Designing a minibinder against a BolA family regulator

The target was a BolA family transcriptional regulator from Legionellaceae, or possibly a single domain of it. Its binding site combined a helical face, where hydrophobic and polar side chains lay together, with a neighbouring loop and strand.

Target sequence: MSPEQLEQLLKQNEDIHSASVESDGKHYHVTIVSDAFIDQSKVKRQLWVYALLNEAIVSGQLHAIHLNTWTISEWHNILEENQLG

Starting binder, 69 residues: SFLENVKIFLNILKNAPPDALEPELEELKRNMEEMIKELEEAGAEEDEEVKEIVKILKEAVKIIKKKLS

Predicted complex (target, then binder):
Amino acid sequence: MSPEQLEQLLKQNEDIHSASVESDGKHYHVTIVSDAFIDQSKVKRQLWVYALLNEAIVSGQLHAIHLNTWTISEWHNILEENQLG
Amino acid sequence: SFLENVKIFLNILKNAPPDALEPELEELKRNMEEMIKELEEAGAEEDEEVKEIVKILKEAVKIIKKKLS
């Protein structure tokens, strides 16, 4: 599965505000912004995403996945903090 | 539900290719161990769903430890 295909699959989910997928040829780097993550611990967020990707992971279409999971509010805070350096 | 997602994750660990989640295994182990501790401190034995979650999380941690060794 290409990074672009995975990104489009994630964006089709109405609970996902935005998604970004990049690959360095070895790893998939996936960033997901969703308010489904509100009041959810890191492990709850990760497992929610793995459940969405279950069949692709088990079938071997996806490999070496690294997740970044943020609420919309957290994402805006990250952008502001990174701008400050 | 979180219980259903924990069950799905255990199935992924058992059935997915060995390298599927490799970059995240250390973080997953650490975060799951913290969650197990928090749930047990919050009285997991008083809620059957929470007891099942803890049981499955402990099994997942065992599998992750084997993959990391």

All structures and binding outcomes here came from computational prediction, not from measurement.

At the start, the binder's first helix lay across target Leu47, Tyr50 and Asn54. The following loop ran beside target Ala64 through Leu67, and the second helix covered target Val43 and Gln46. A script chose the edits, and each mutant was built from and compared with the template, meaning the best design so far.

The first mutant, I12V+A16R+M32L+M35T, ranked lower than the starting design. Shortening binder Ile12 in the first helix removed its contact with target Tyr50, and Arg16 in the loop only grazed target Ile57, where alanine had sat snugly. In the second helix, the replacements for the methionines no longer reached target Leu47 or Lys44. Thinner packing overall was the likely cost.

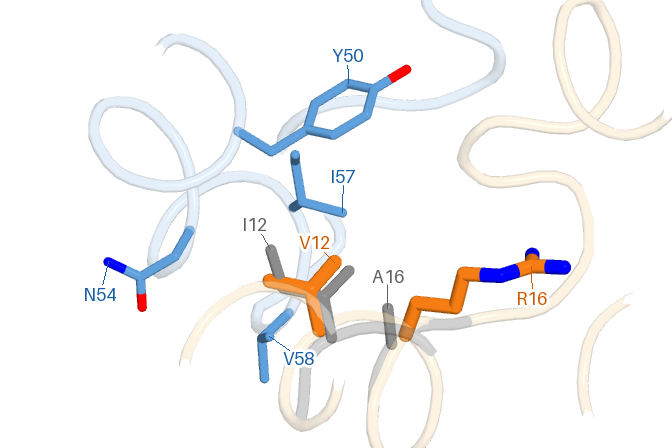
I12V and A16R, with old side chains in gray, new ones in orange, and target Tyr50, Asn54, Ile57 and Val58 in blue. The close-ups each come from a single predicted structure, whose polar contacts are dashed; the text counts only contacts that most of the models share.

N15S+D19N+A20W+M32R was predicted to be very harmful. Binder Asp19 and Ala20 had held the loop against target Ala64 and Ile65 through backbone hydrogen bonds. The new Trp20 found other partners, including target Tyr50, Ile57 and His63, but the original pairing vanished, and binder Glu24 lost its bonds to target Tyr50 and Leu67. The added bulk apparently could not make up for a disturbed loop.

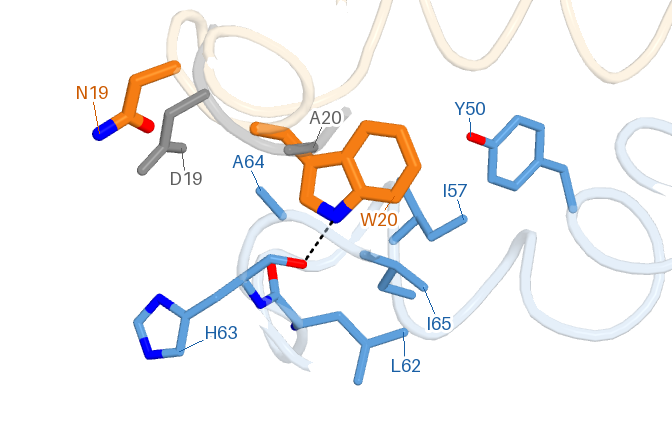
A20W and D19N beside target Tyr50, Ile57, His63, Ala64 and Ile65.

With F9W+N11L+P23F+M32Y, the design ranked far lower. In the template, binder Phe9 rested on target Leu47 and Tyr50, Pro23 on target His27, Ala64 and Ile65, and Met32 on target Val43 and Leu47. Larger rings may have crowded these places, but the mutant could not be placed reliably, leaving no contacts to check.

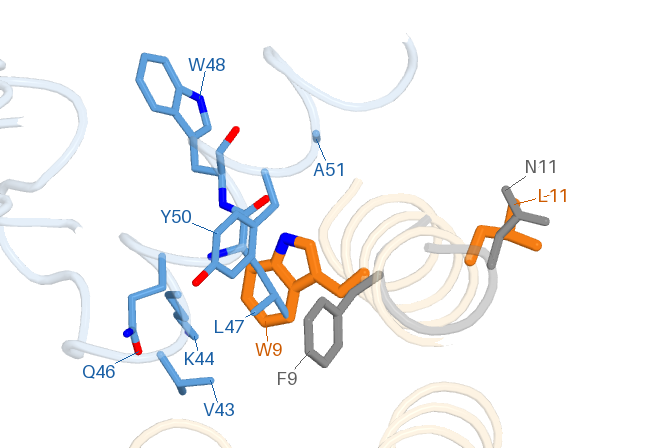
F9W and N11L laid onto the template's pose, near target Leu47, Trp48, Tyr50 and Ala51.

F9M+D19T+A20L+L21F ranked about level with the template and was not carried forward. Binder Met9 still covered target Leu47 and Tyr50, suggesting that a flexible hydrophobic chain could stand in for the ring. In the loop, Thr19 met target His63, while Leu20 and Phe21 made only faint contact. The backbone pairing was lost here too, and the contacts did not explain why that was tolerated.

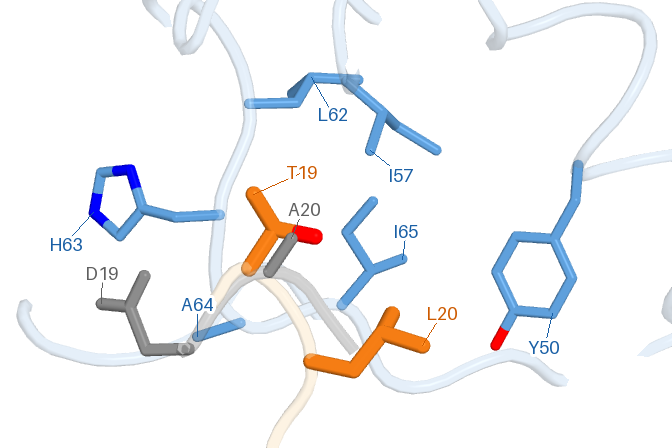
A20L and D19T with target Tyr50, Ile57 and Leu62 through Ile65.

N11V+P17L+L21Y+L28N fell far below the template. Binder Leu21 and Leu28 had both leaned on target Tyr50. Now the binder shifted, with Tyr21 lying against target His27, Ala64 and His66, Asn28 scarcely reaching its old partners, and the loop's backbone pairing gone. The leucines may have helped to set the binder's position.

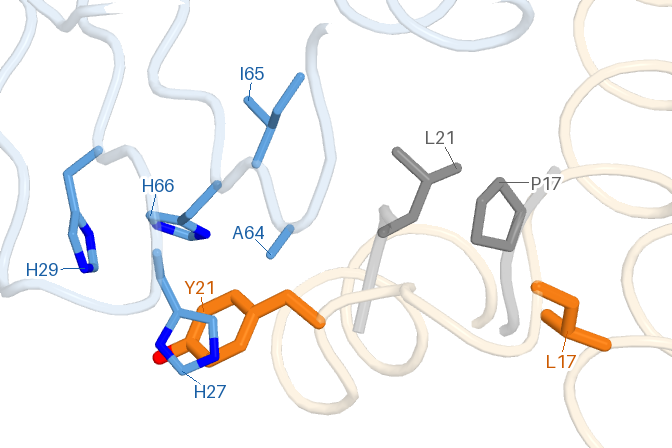
L21Y and P17L, with the old binder laid onto the new pose, near target His27, Ala64 and His66.

Next came F2M+I12V+N31V, which ranked much lower. Binder Met2 kept target Lys44 but let go of Leu47, and Val12 again fell short of target Tyr50, although it reached Val58. Binder Val31 settled against target Val43, while Glu24 lost packing along the target strand. Both mutants carrying I12V had given up the same tyrosine contact, hinting that isoleucine's extra carbon mattered.

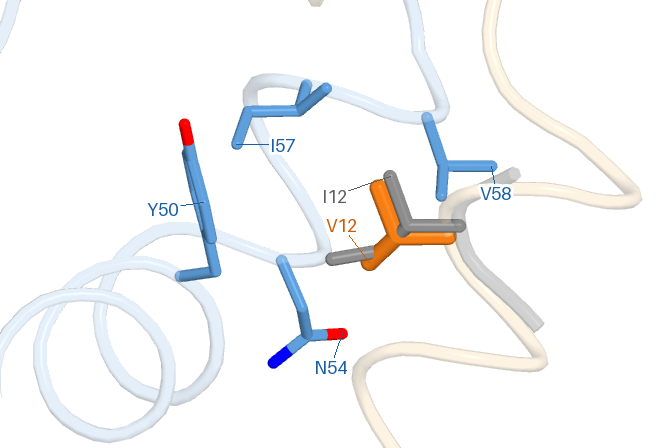
I12V among target Tyr50, Asn54, Ile57 and Val58.

The combination N5F+A16G+P23S was predicted to be harmful. Binder Phe5 extended the first helix's reach from target Leu47 to Trp48 and Ala51. In the loop, however, Gly16 lost target Ile57, Ser23 made only light contact, and the backbone bonds to target Ala64 disappeared. Adding glycine and removing proline both make a chain more flexible, which may have outweighed the new packing.

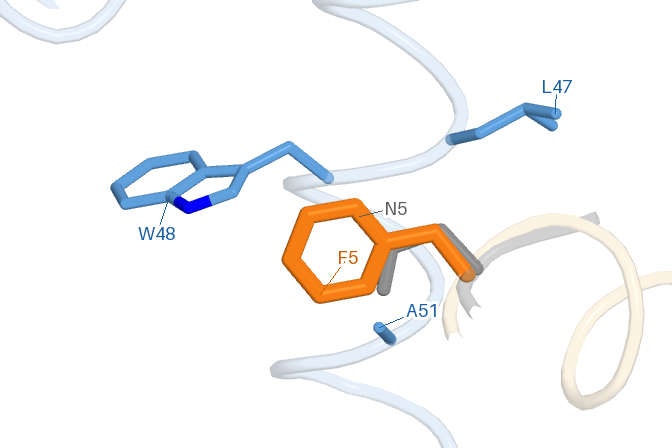
N5F next to target Leu47, Trp48 and Ala51.

I12K+N15Q+L21Q ranked far lower. No dependable complex emerged, so only the old contacts offered a clue. Binder Ile12 and Leu21 had both touched target Tyr50, and a charged lysine and a polar glutamine were probably poor substitutes for that hydrophobic cover.

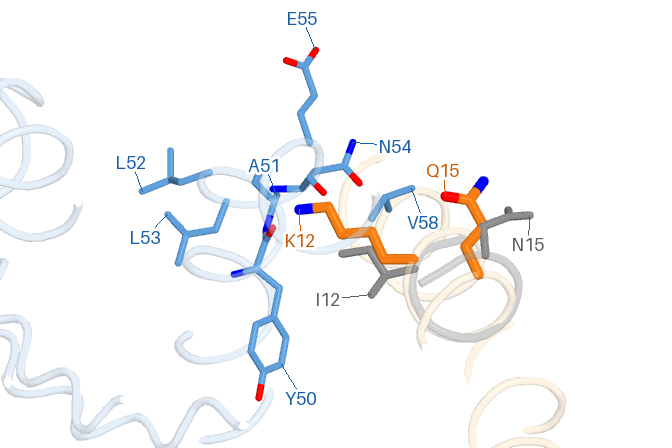
I12K and N15Q laid onto the template's pose, near target Tyr50, Asn54 and Val58.

N5D+E24Q+V50M ranked higher and became the template. Binder Gln24 kept glutamate's hydrogen bonds to target Tyr50 and the Leu67 backbone, and binder Glu27 gained a bond to target Gln46. A neutral amide can both donate and accept hydrogen bonds, which may suit a strand edge better than a carboxylate. Binder Asp5 stayed on target Leu47, and Met50, in the binder's third helix, had no lasting target contact. No edit could be credited separately.

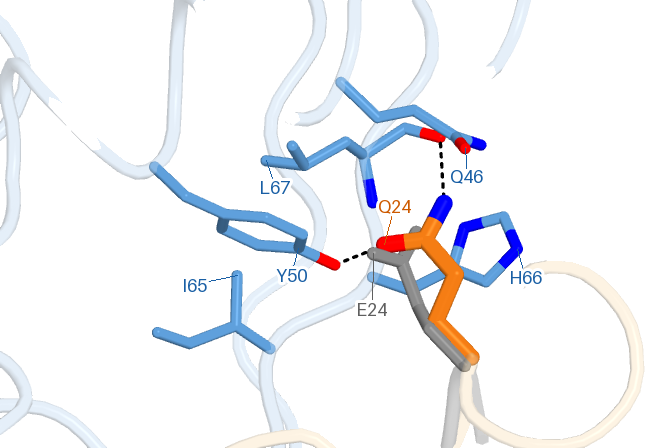
E24Q with target Gln46, Tyr50, Ile65, His66 and Leu67.

On this new template, D5H+V6A+Q24K+M32A was predicted to be strongly harmful. Binder Lys24 touched target His66 but lost the bonds to Tyr50 and Leu67, perhaps because its longer, donor-only side chain fitted the strand poorly. Binder His5 gained target Trp48 and Ala51, whereas the new alanines largely withdrew from target Leu47 and Val43.

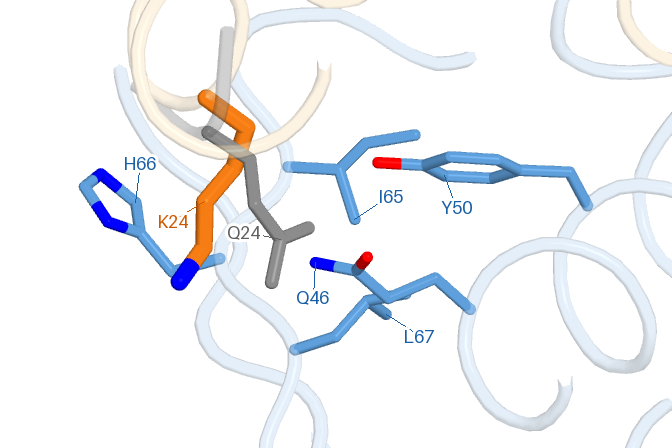
Q24K beside target Tyr50, His66 and Leu67.

F9L+Q24L+M35K also ranked far lower. Binder Leu24 lay against target Tyr50 and Ile65, but its side chain could form no hydrogen bonds. Binder Leu9 kept target Leu47 and lost Tyr50, while Lys35 brought a positive charge close to target Lys44. Lost bonds, shorter reach and repulsion could each have contributed.

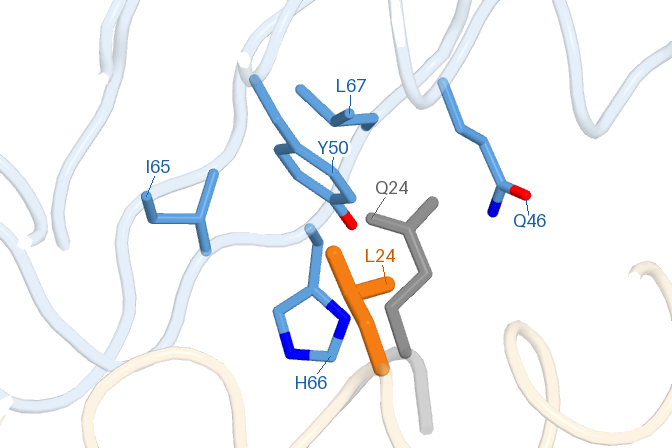
Q24L near target Tyr50, Ile65 and Leu67.

E4R+V6A+M32S+M35Q was predicted to be helpful, and all four edits passed into the template. Binder Gln35 retained methionine's contact with target Val43 and added a hydrogen bond to Ser41, plausibly a good match for this polar edge of the site. Binder Asn31 also gained target Lys42. Arg4 made no steady contact, and Ala6 and Ser32 only brushed the target, so the larger hydrophobic residues at 6 and 32 seemed dispensable in this setting.

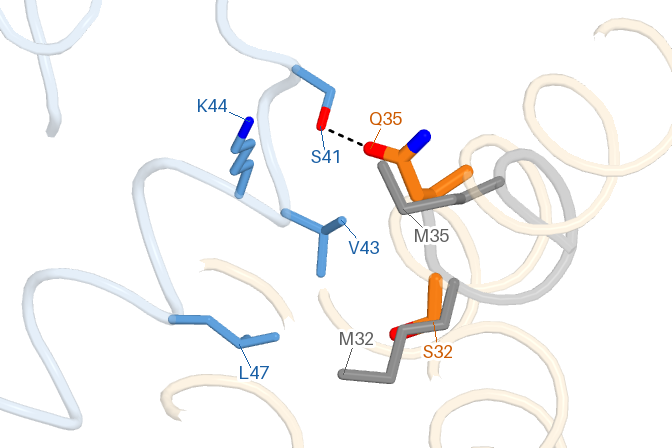
M35Q and M32S with target Ser41, Val43, Lys44 and Leu47.

Against the updated template, F2Y+D19E+E27N+S32K ranked much lower. Binder Tyr2 added target Leu47, and Lys32 reached target Val43. Meanwhile binder Glu19 lost the backbone bond to target Ala64, Asn27 lost the bond to target Gln46, and Gln24 switched from the backbone of target Leu67 to that of Ile65. The rearranged hydrogen bonds probably cost more than the packing returned.

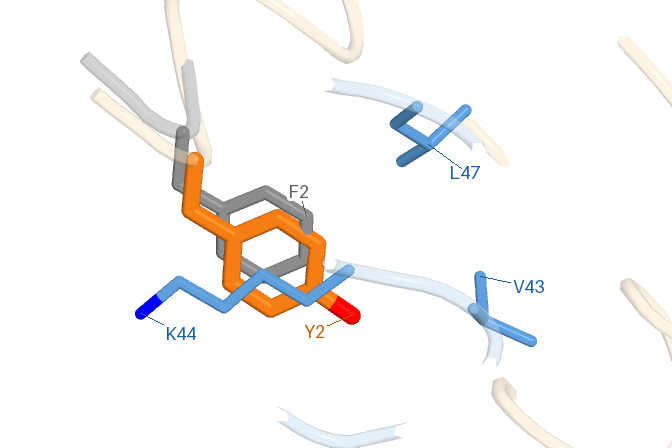
F2Y alongside target Val43, Lys44 and Leu47.

A6E+I8T+L28Y+E38D brought a large drop in rank. Binder Leu28 had nestled against target Gln46 and Tyr50, but the bulkier Tyr28 lay on Val43 and Leu47 instead, possibly because it did not fit the original space. Binder Thr8 kept isoleucine's partners. Glu6 formed a salt bridge with target Lys44, though binder Phe2 lost its contact with that lysine.

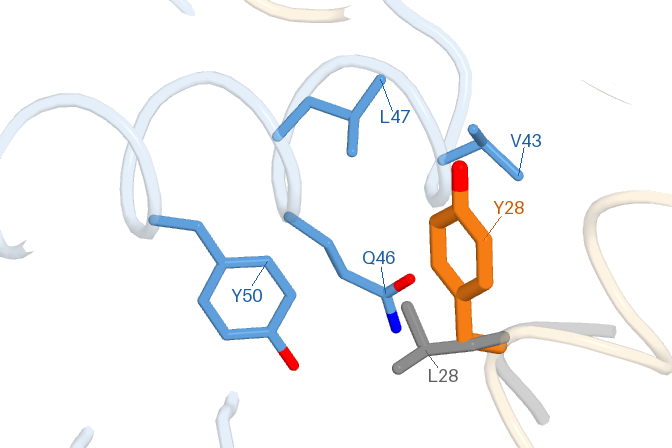
L28Y amid target Val43, Gln46, Leu47 and Tyr50.

D5Y+F9Y+A16V+Q24T was predicted to be very harmful. Its placement on the target was too uncertain to interpret. Threonine may have been too short to reach the target Leu67 backbone as binder Gln24 had, and the other edits all enlarged residues that already touched the target.

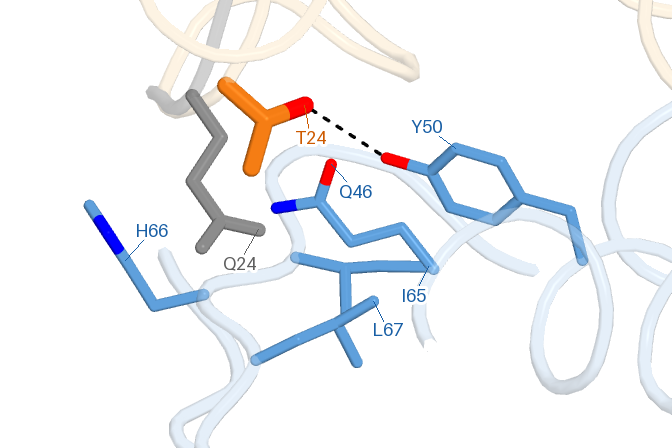
Q24T with target Gln46, Tyr50 and Ile65 through Leu67.

F2L+I8V+L21K+L57E ranked far below the template. It too gave no trustworthy arrangement. The edits trimmed binder Phe2, which had met target Lys44, and Ile8, which had met target Ala51 and Asn54. They also put charges in place of binder Leu21, a partner of target Tyr50, and Leu57 in the third helix. Either the interface or the binder's own fold might have suffered.

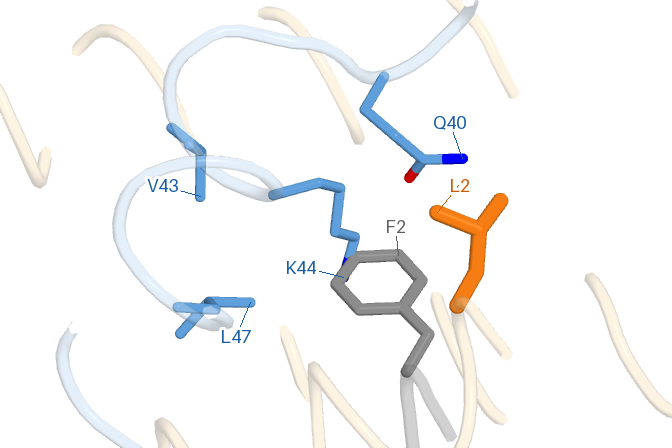
F2L near target Gln40, Val43, Lys44 and Leu47.

For I8F+N31W+E38H, the ranking was much lower. Binder Trp31 bonded to target Ser41 and spread over Val43, Lys44 and Leu47, and the backbone of binder Phe8 bonded to target Asn54. In exchange, the bond from binder Asn31 to target Gln46 was gone, and binder Phe9 lost target Tyr50. The large rings may have gained their contacts at the expense of more useful ones.

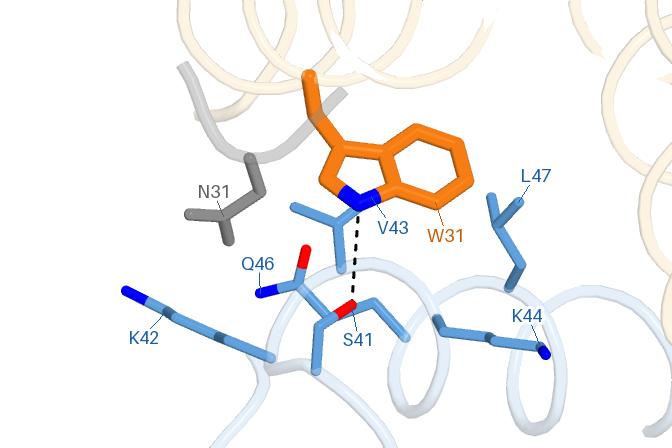
N31W beside target Ser41, Val43, Lys44, Gln46 and Leu47.

F9Y+P17E+E27G ranked lower. Binder Tyr9 held target Leu47 and Tyr50 as phenylalanine had. Glu17 gave up most of proline's contact with target Val58 and Gly60, and Gly27 had no side chain to bond with target Gln46. Those losses, along with glycine's tendency to weaken helices, offered a plausible explanation.

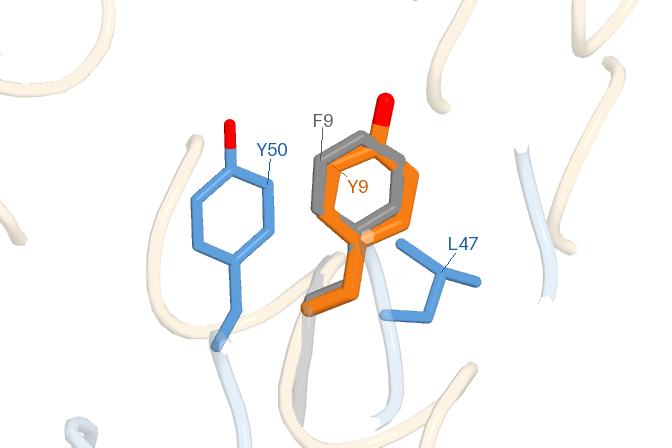
F9Y against target Leu47 and Tyr50.

The best design overall was the twelfth mutant, which combined N5D+E24Q+V50M with E4R+V6A+M32S+M35Q. It ranked higher than the starting binder, and its interface was predicted with confidence.

Final sequence: SFLRDAKIFLNILKNAPPDALEPQLEELKRNSEEQIKELEEAGAEEDEEMKEIVKILKEAVKIIKKKLS

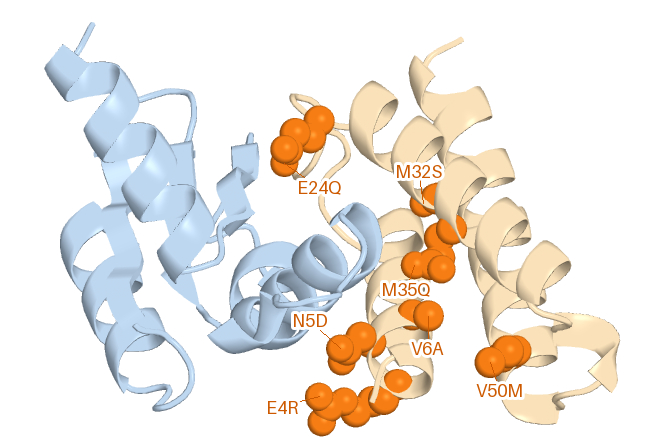
The final complex, with the target in pale blue, the binder in pale orange, and side chains that differ from the start as orange spheres.

Because every mutant carried several edits, the preferences at single positions remained inferences. The predictions favored hydrophobic cover over target Leu47, Tyr50 and Ile57, supplied by binder Phe9, Ile12, Leu21 and Leu28 and flanked by Phe2, Ile8 and a small Ala16. Methionine at 9 and phenylalanine at 21 were tolerated in one combination. Along the target strand, they favored a binder loop that kept Pro17 and Pro23, generally paired its backbone with target Ala64 and Ile65, and offered Gln24 to the backbone of target Leu67. At the polar edge, they favored hydrogen-bonding side chains, with binder Glu27 and Asn31 facing target Gln46 and binder Gln35 facing target Ser41.

The predictions went against designs with polar or charged replacements for the hydrophobic residues around target Tyr50, with lysine, leucine or threonine at binder position 24, or with a lysine at 35 close to target Lys44. Large aromatic rings at binder positions 20, 28 and 31 also appeared only in mutants that ranked far lower, where new contacts came with the loss of established ones.